Designing a helical minibinder against a STAS/SEC14 domain-containing protein

A protein surface that mixes aromatic rings with charged and polar groups poses two chemical problems at once. The rings need close nonpolar cover, while any polar group stripped of its water needs a new partner. The target here, a STAS/SEC14 domain-containing protein from the PVC group of bacteria, offered such a surface, formed mostly by helices, and the binder was a 93-residue minibinder.

Target sequence: MRVTYNEEQRFIETSIIGLLDMEAVERGLVEMNTVMDRYDCRQVLYDLTQAELGLETHEIYFIPKLLKESGNMIVKRAVIFSPDDEQDMAFFETVAANQGLTVQIFTERKAALDWLLA

Starting binder sequence: QKNSKIIKLLNTEFAKLFLALMKKNPDEDFSDDFDDFFELLEKNPELYEEFQRLKKLKDNLTEEERELFKKAFNEFLRDYQEFRKKEKERKKQ

Backbone model:
Amino acid sequence: MRVTYNEEQRFIETSIIGLLDMEAVERGLVEMNTVMDRYDCRQVLYDLTQAELGLETHEIYFIPKLLKESGNMIVKRAVIFSPDDEQDMAFFETVAANQGLTVQIFTERKAALDWLLA
Amino acid sequence: QKNSKIIKLLNTEFAKLFLALMKKNPDEDFSDDFDDFFELLEKNPELYEEFQRLKKLKDNLTEEERELFKKAFNEFLRDYQEFRKKEKERKKQ
């Protein structure tokens, strides 16, 4: 998991390379809470285009609930995904919206940033 | 004191079973009603044994716990229906 902070545009970029299973999601959540506090920033771009999604559909269903339980509903998350993961990511987006999270999914970085920074 | 851990576990296991059924029956219509889930299982006998195990655990819940389970599982069914509807709309574009 690689994390950078863009000072000019004030967003955190998180790139995940390799296996993203439920254990990696849980650890990444703890780390991201620390990073968001460090930079006082609640705008995050997730780049999952090089991630291998090792998540079963039931695990995907419960990730939004985990995010909600971790306590910061004001985090805005743009998620860039590989087209091969479209169904999993669409399910995630639907559940996240119904949990009241601010999340959108994208296949292109420019669209993701346009939405995140608007 | 509520036993939220057992309810969460059961909802996870029932969600897994439901998703396995939908994978085998991708065009099947379903209701938000838990009882119609049983009819889908009759078409998939390999999953029926796991359903019976989970049903025994669900039936051992108190009345209050069963209502919390049903509420959480009905929420899952509604979210899945909404996802299926959005997927159909996306594929039309």

All structures and changes in binding described here were computed, and none was measured.

The starting binder met the target with helices 1 and 4. From helix 1, Thr12, Lys16 and Leu19 lay against a patch formed by the target's Thr57, His58 and Phe62, and Lys8 paired with target Glu69. Helix 4 ran across the target's Tyr61, Ala90, Phe91 and Thr94, with polar links to its Lys65, Glu86, Asn98 and Gln99. Each variant was made from the running best, initially this design, and compared with it. Substitutions always refer to the binder.

The first variant was Asn11Ala, in helix 1, where the asparagine only grazed target Phe62. Predicted affinity was lower. The variant could not be placed on the target with confidence, and so faint an original contact did little to explain the loss.

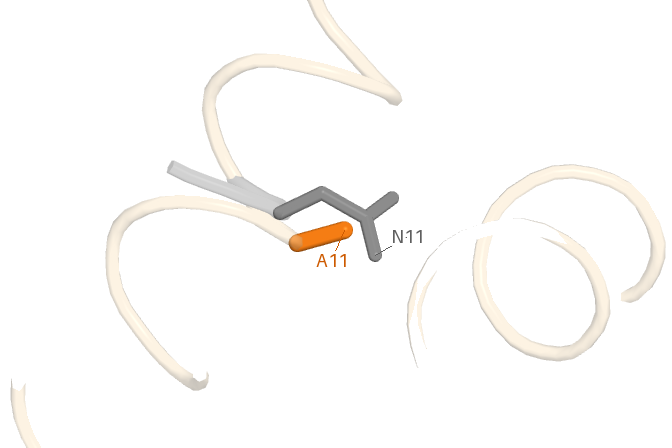
Asn11Ala, with no target residue near enough to draw; close-ups show the old side chain in gray, the new one in orange and target residues in blue. Throughout, dashed lines are the polar contacts of just the one model drawn; the description keeps to bonds found in a majority of the models.

Arg90Glu reversed a charge in helix 4, where the arginine had formed a salt bridge with target Glu86. The modelled interaction got weaker, and no reliable pose emerged. A glutamate could not replace the positive partner of Glu86 and might have repelled it, so the binder kept Arg90.

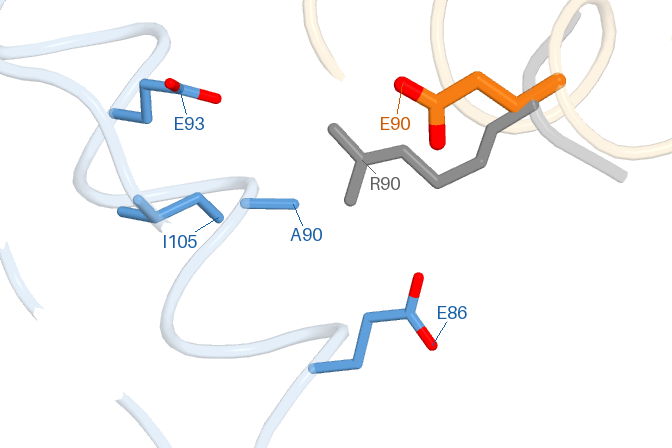
Arg90Glu with target Glu86, Ala90, Glu93 and Ile105.

One residue along, Lys91Thr replaced a lysine that just brushed target Gln87. Computed binding stayed about the same. The threonine made no lasting contact, suggesting that this peripheral position contributed little with either side chain. The starting design remained the running best.

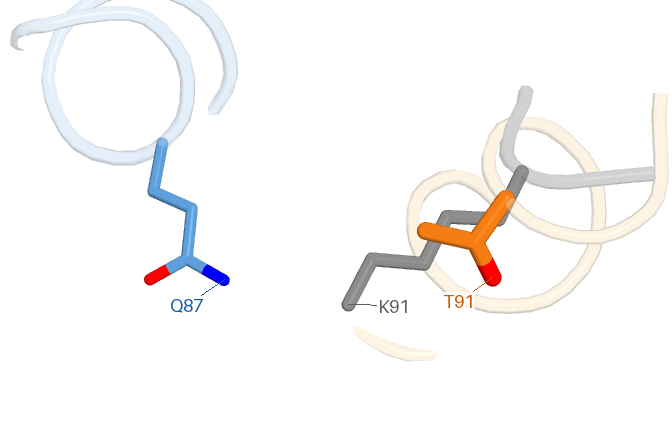
Lys91Thr with target Gln87.

Phe76Trp + Asp79His + Glu82Leu altered successive turns of helix 4. Phe76 and Asp79 had rested on target Tyr61 and Glu82 on target Thr94, and both acids had hydrogen-bonded to target Asn98. Predicted affinity decreased sharply, leaving no trustworthy pose. Removing the carboxylates may have deprived the Asn98 amide of partners, and the larger rings may have crowded Tyr61, but these effects could not be separated. The variant was discarded.

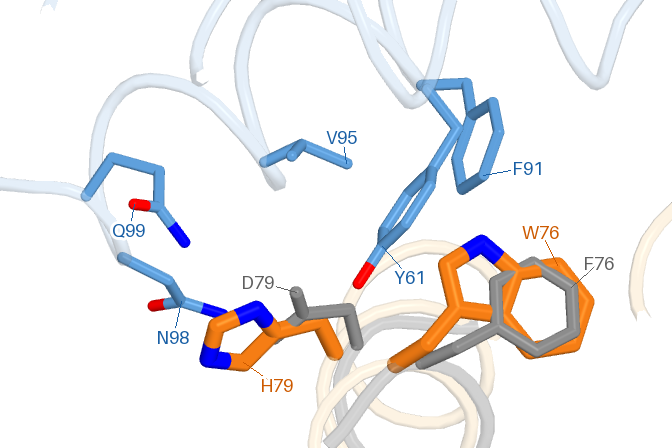
Asp79His and Phe76Trp, laid onto the earlier design's pose, with target Tyr61, Phe91, Val95, Asn98 and Gln99.

Glu87Gln exchanged an acid for its amide at a helix 4 position that lightly touched the target's Gln87 and Ala90. Predicted affinity was higher, and this became the running best. The new glutamine hydrogen-bonded to the target's Glu86 and Gln87. An amide can donate hydrogen bonds as well as accept them, and it brings no negative charge close to Glu86, which probably accounted for the gain.

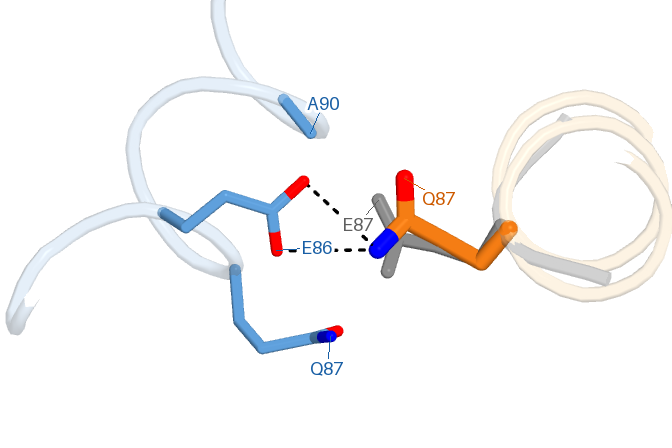
Glu87Gln with target Glu86, Gln87 and Ala90.

Phe76Ala cut a helix 4 ring back to a methyl group. The phenylalanine had packed against target Tyr61, with its backbone hydrogen-bonded to the same residue. Computed binding went down steeply, and the pose became uncertain. In this design the ring apparently supplied nonpolar contact that the rest of the interface could not make up, and it was retained.

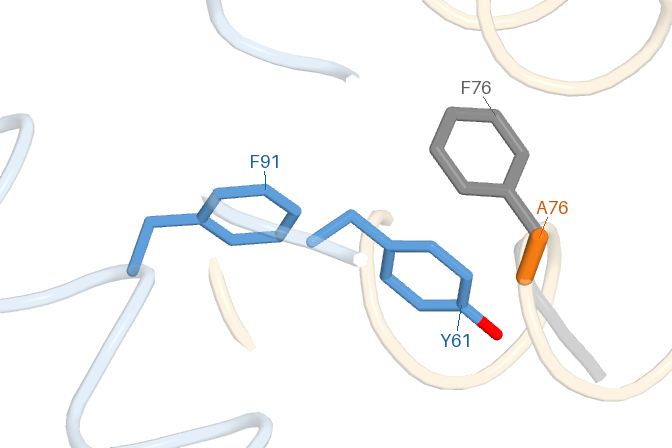
Phe76Ala with target Tyr61 and Phe91.

Asn11Leu + Ala15Val + Leu19Phe put larger nonpolar side chains along one face of helix 1. In the running best, Asn11 had no stable contact, Ala15 skimmed target His58, and Leu19 lay against the target's Thr57 and His58. The modelled interaction got stronger, and all three substitutions were carried forward. Leu11 now packed against target Phe62 and Val15 against His58, while Phe19 kept the leucine's contacts and also reached target Phe91. Fuller cover of these rings was the likely benefit, although no single substitution could be given the credit.

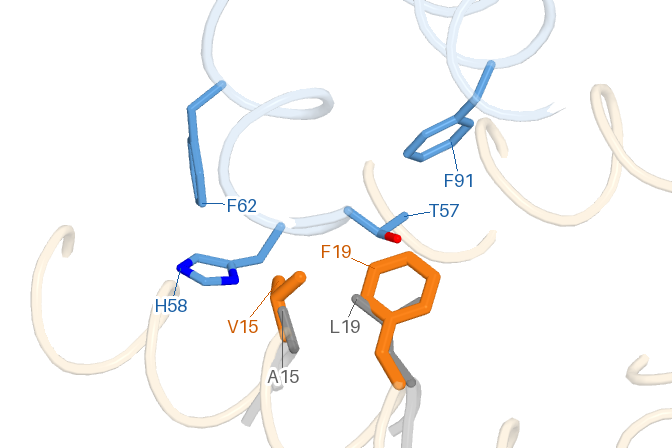
Leu19Phe and Ala15Val with target Thr57, His58, Phe62 and Phe91.

Glu75Pro + Phe76Ile + Gln87Glu returned to helix 4. Glu75 had formed a salt bridge with target Lys65 and a hydrogen bond to target Gln99, Phe76 had lain against target Tyr61, and Gln87 had hydrogen-bonded to the target's Gln87. Predicted affinity was much lower, so the variant was set aside. Ile76 still packed against Tyr61, but Pro75 merely grazed that ring, and Glu87 only brushed target Ala90. Target Phe62 also traded its contact with binder Thr12 for one with Val15. The lost polar links plausibly contributed, as did proline's tendency to distort a helix. The change at position 87 also undid one that had been favorable alone.

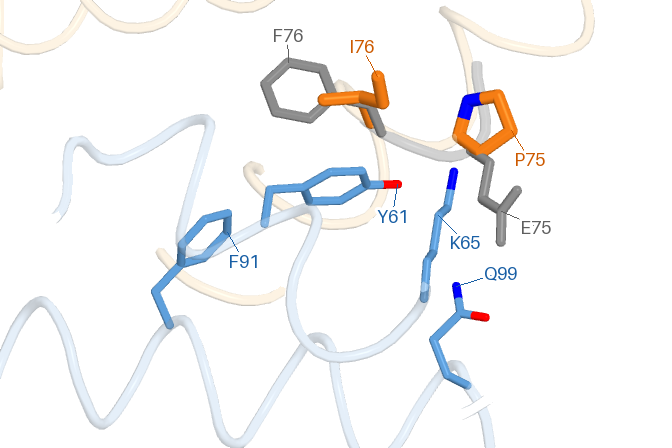
Phe76Ile and Glu75Pro with target Tyr61, Lys65, Phe91 and Gln99.

In Phe76Gly + Asp79Trp + Lys86His, all three sites again lay in helix 4. Phe76 and Asp79 had packed against target Tyr61, Asp79 had hydrogen-bonded to both Tyr61 and target Asn98, and Lys86 had been in slight contact with target Thr94. The modelled interaction became far weaker, with no dependable pose, and nothing was kept. Glycine tends to loosen a helix, and tryptophan cannot accept hydrogen bonds as aspartate does, so either could have contributed.

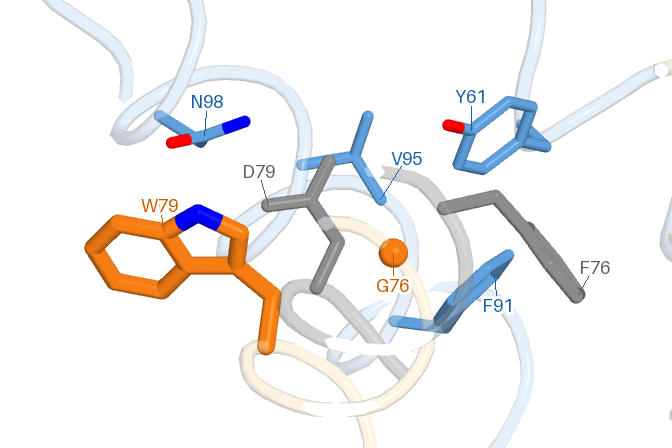
Asp79Trp and Phe76Gly with target Tyr61, Phe91, Val95 and Asn98.

Phe19Ala + Glu75Ser + Phe76Lys involved both contact helices. Phe19 had covered the target's Thr57, His58 and Phe91, Glu75 had engaged its Lys65 and Gln99, and Phe76 had rested on its Tyr61. Predicted affinity decreased greatly, and the running best stood. No convincing placement was found. The variant removed both rings and a salt bridge while adding a positive charge near Lys65, probably more than the interface could absorb at once.

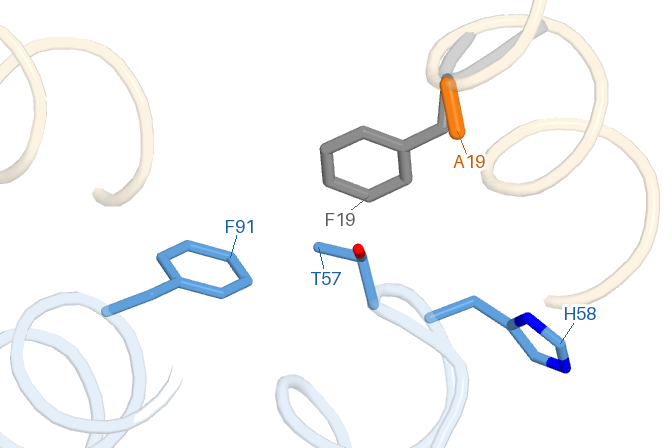
Phe19Ala, laid onto the earlier design's pose, with target Thr57, His58 and Phe91.

Asn44Tyr changed a loop residue that made no consistent contact with the target. Predicted affinity was essentially unchanged, and the substitution was not adopted. The tyrosine found no partner either, so its ring apparently added nothing to the interface.

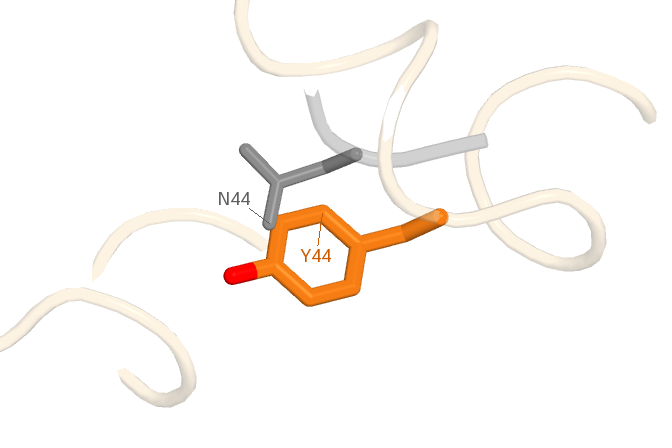
Asn44Tyr, with no target residue near enough to draw.

Phe76Ala was then made in the running best, which by now carried Leu11, Val15 and Phe19. The helix 4 phenylalanine still packed against target Tyr61. Computed binding went up, making this the new running best. Ala76 lay against Tyr61 and formed a backbone hydrogen bond to it. In helix 1, Phe19 gained contact with Tyr61, Val15 reached target Phe62, and Lys23 hydrogen-bonded to target Thr57. Meanwhile Asp79 gave up its hydrogen bond to Tyr61, and Phe83 its contact with target Thr94.

The same substitution had earlier lowered predicted affinity sharply, and the two backgrounds differed only at positions 11, 15 and 19. A reasonable inference was that the enlarged helix 1 face, perhaps Phe19 especially, could take over the packing once the ring at 76 made room. The other replacements at 76 had all come with further substitutions, so they did not show what that position alone would tolerate.

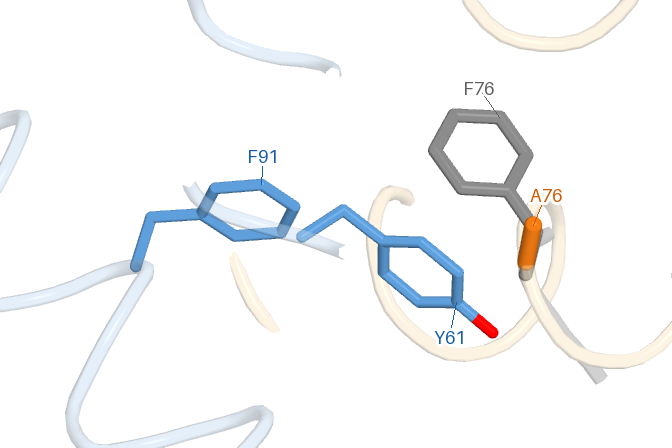
Phe76Ala with target Tyr61 and Phe91.

Asn25His + Ala72Gly + Arg90Leu combined a loop substitution with two in helix 4. Asn25 had no regular target contact, Ala72 lightly touched target Tyr61, and Arg90 was paired with target Glu86. Predicted affinity was lower, and the variant was dropped. His25 stayed clear of the target and Gly72 still grazed Tyr61, but Leu90 found no partner, and binder Tyr80 lost its contact with target Thr57. The missing salt bridge was a likely contributor, in keeping with Arg90Glu, though the glycine may also have destabilized the helix.

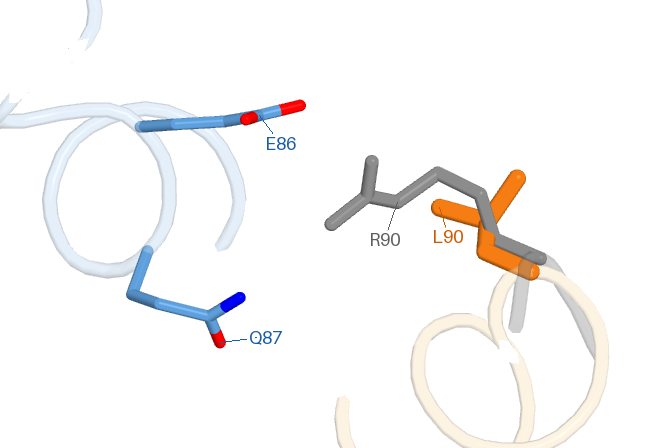
Arg90Leu with target Glu86 and Gln87.

Phe69His replaced a helix 4 residue that had no persistent contact with the target. The modelled interaction got weaker, so Phe69 stayed. The histidine did not engage the target either, yet binder Tyr80 again came away from target Thr57. Direct contacts did not explain this; the phenylalanine may have supported the binder's own fold.

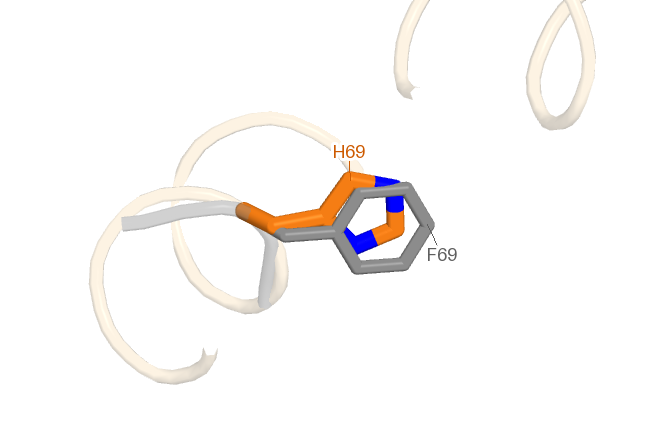
Phe69His, with no target residue near enough to draw.

Thr12Lys + Phe38Leu + Ala72Gly spanned helices 1, 2 and 4. Thr12 had packed against target Phe62, Phe38 had no steady partner on the target, and Ala72 had skimmed target Tyr61. Computed binding went down, and the running best was retained. Lys12 still met Phe62, and Leu38 and Gly72 behaved much like their predecessors, but binder Tyr80 lost target Thr57 once more. A charge beside an aromatic ring, altered internal packing or a looser helix could each have been responsible.

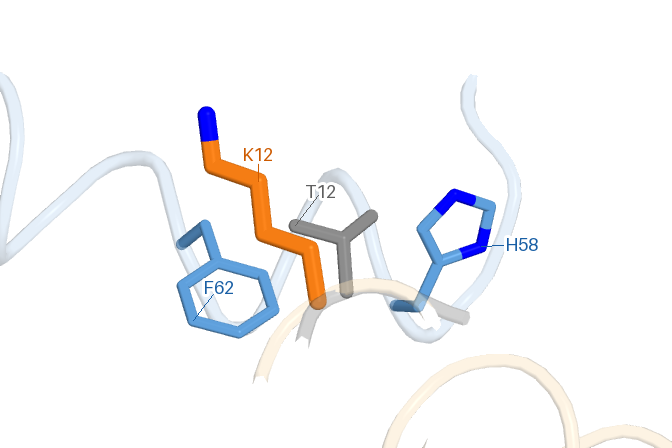
Thr12Lys with target His58 and Phe62.

Phe18Met changed a helix 1 residue that neighbored Phe19 but held no contact with the target. Predicted affinity neither increased nor decreased appreciably. The methionine also stayed out of the interface and seemed an adequate nonpolar substitute, but it was not carried forward.

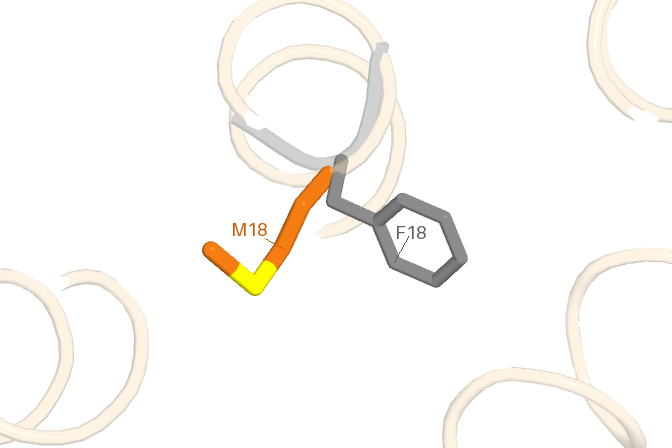
Phe18Met, with no target residue near enough to draw.

The best design overall therefore carried Asn11Leu + Ala15Val + Leu19Phe + Phe76Ala + Glu87Gln. Its predicted affinity was much higher than that of the starting design, and its interface was modelled with confidence.

Final binder sequence: QKNSKIIKLLLTEFVKLFFALMKKNPDEDFSDDFDDFFELLEKNPELYEEFQRLKKLKDNLTEEERELFKKAFNEALRDYQEFRKKQKERKKQ

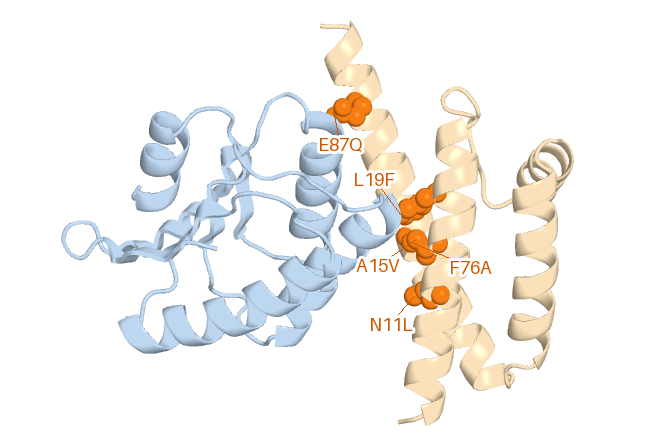
The whole final complex, with the target in pale blue, the binder in pale orange and the side chains that differ from the start as orange spheres.

For this target, the predictions favored nonpolar cover over the rings and matched polar partners around them. On binder helix 1, that meant leucine at 11 and valine at 15 over the target's Phe62 and His58, and phenylalanine at 19 reaching its Thr57, His58, Tyr61 and Phe91, with Thr12, Lys16 and Lys23 alongside. On helix 4, Tyr80 and Phe83 covered target Phe91, and alanine at 76 suited target Tyr61, but only with the enlarged helix 1 face in place.

Among polar groups, the predictions favored a positive side chain at 90 for target Glu86 and a neutral amide at 87 for target Gln87. They also supported keeping the acid at 75 for the target's Lys65 and Gln99, and those at 79 and 82 for its Asn98, although these were changed only in combinations. They argued against negative charge near Glu86, histidine in place of Phe69, and removing the ring at 76 without compensating packing. Proline or glycine in helix 4 also appeared best avoided, though neither was tested alone.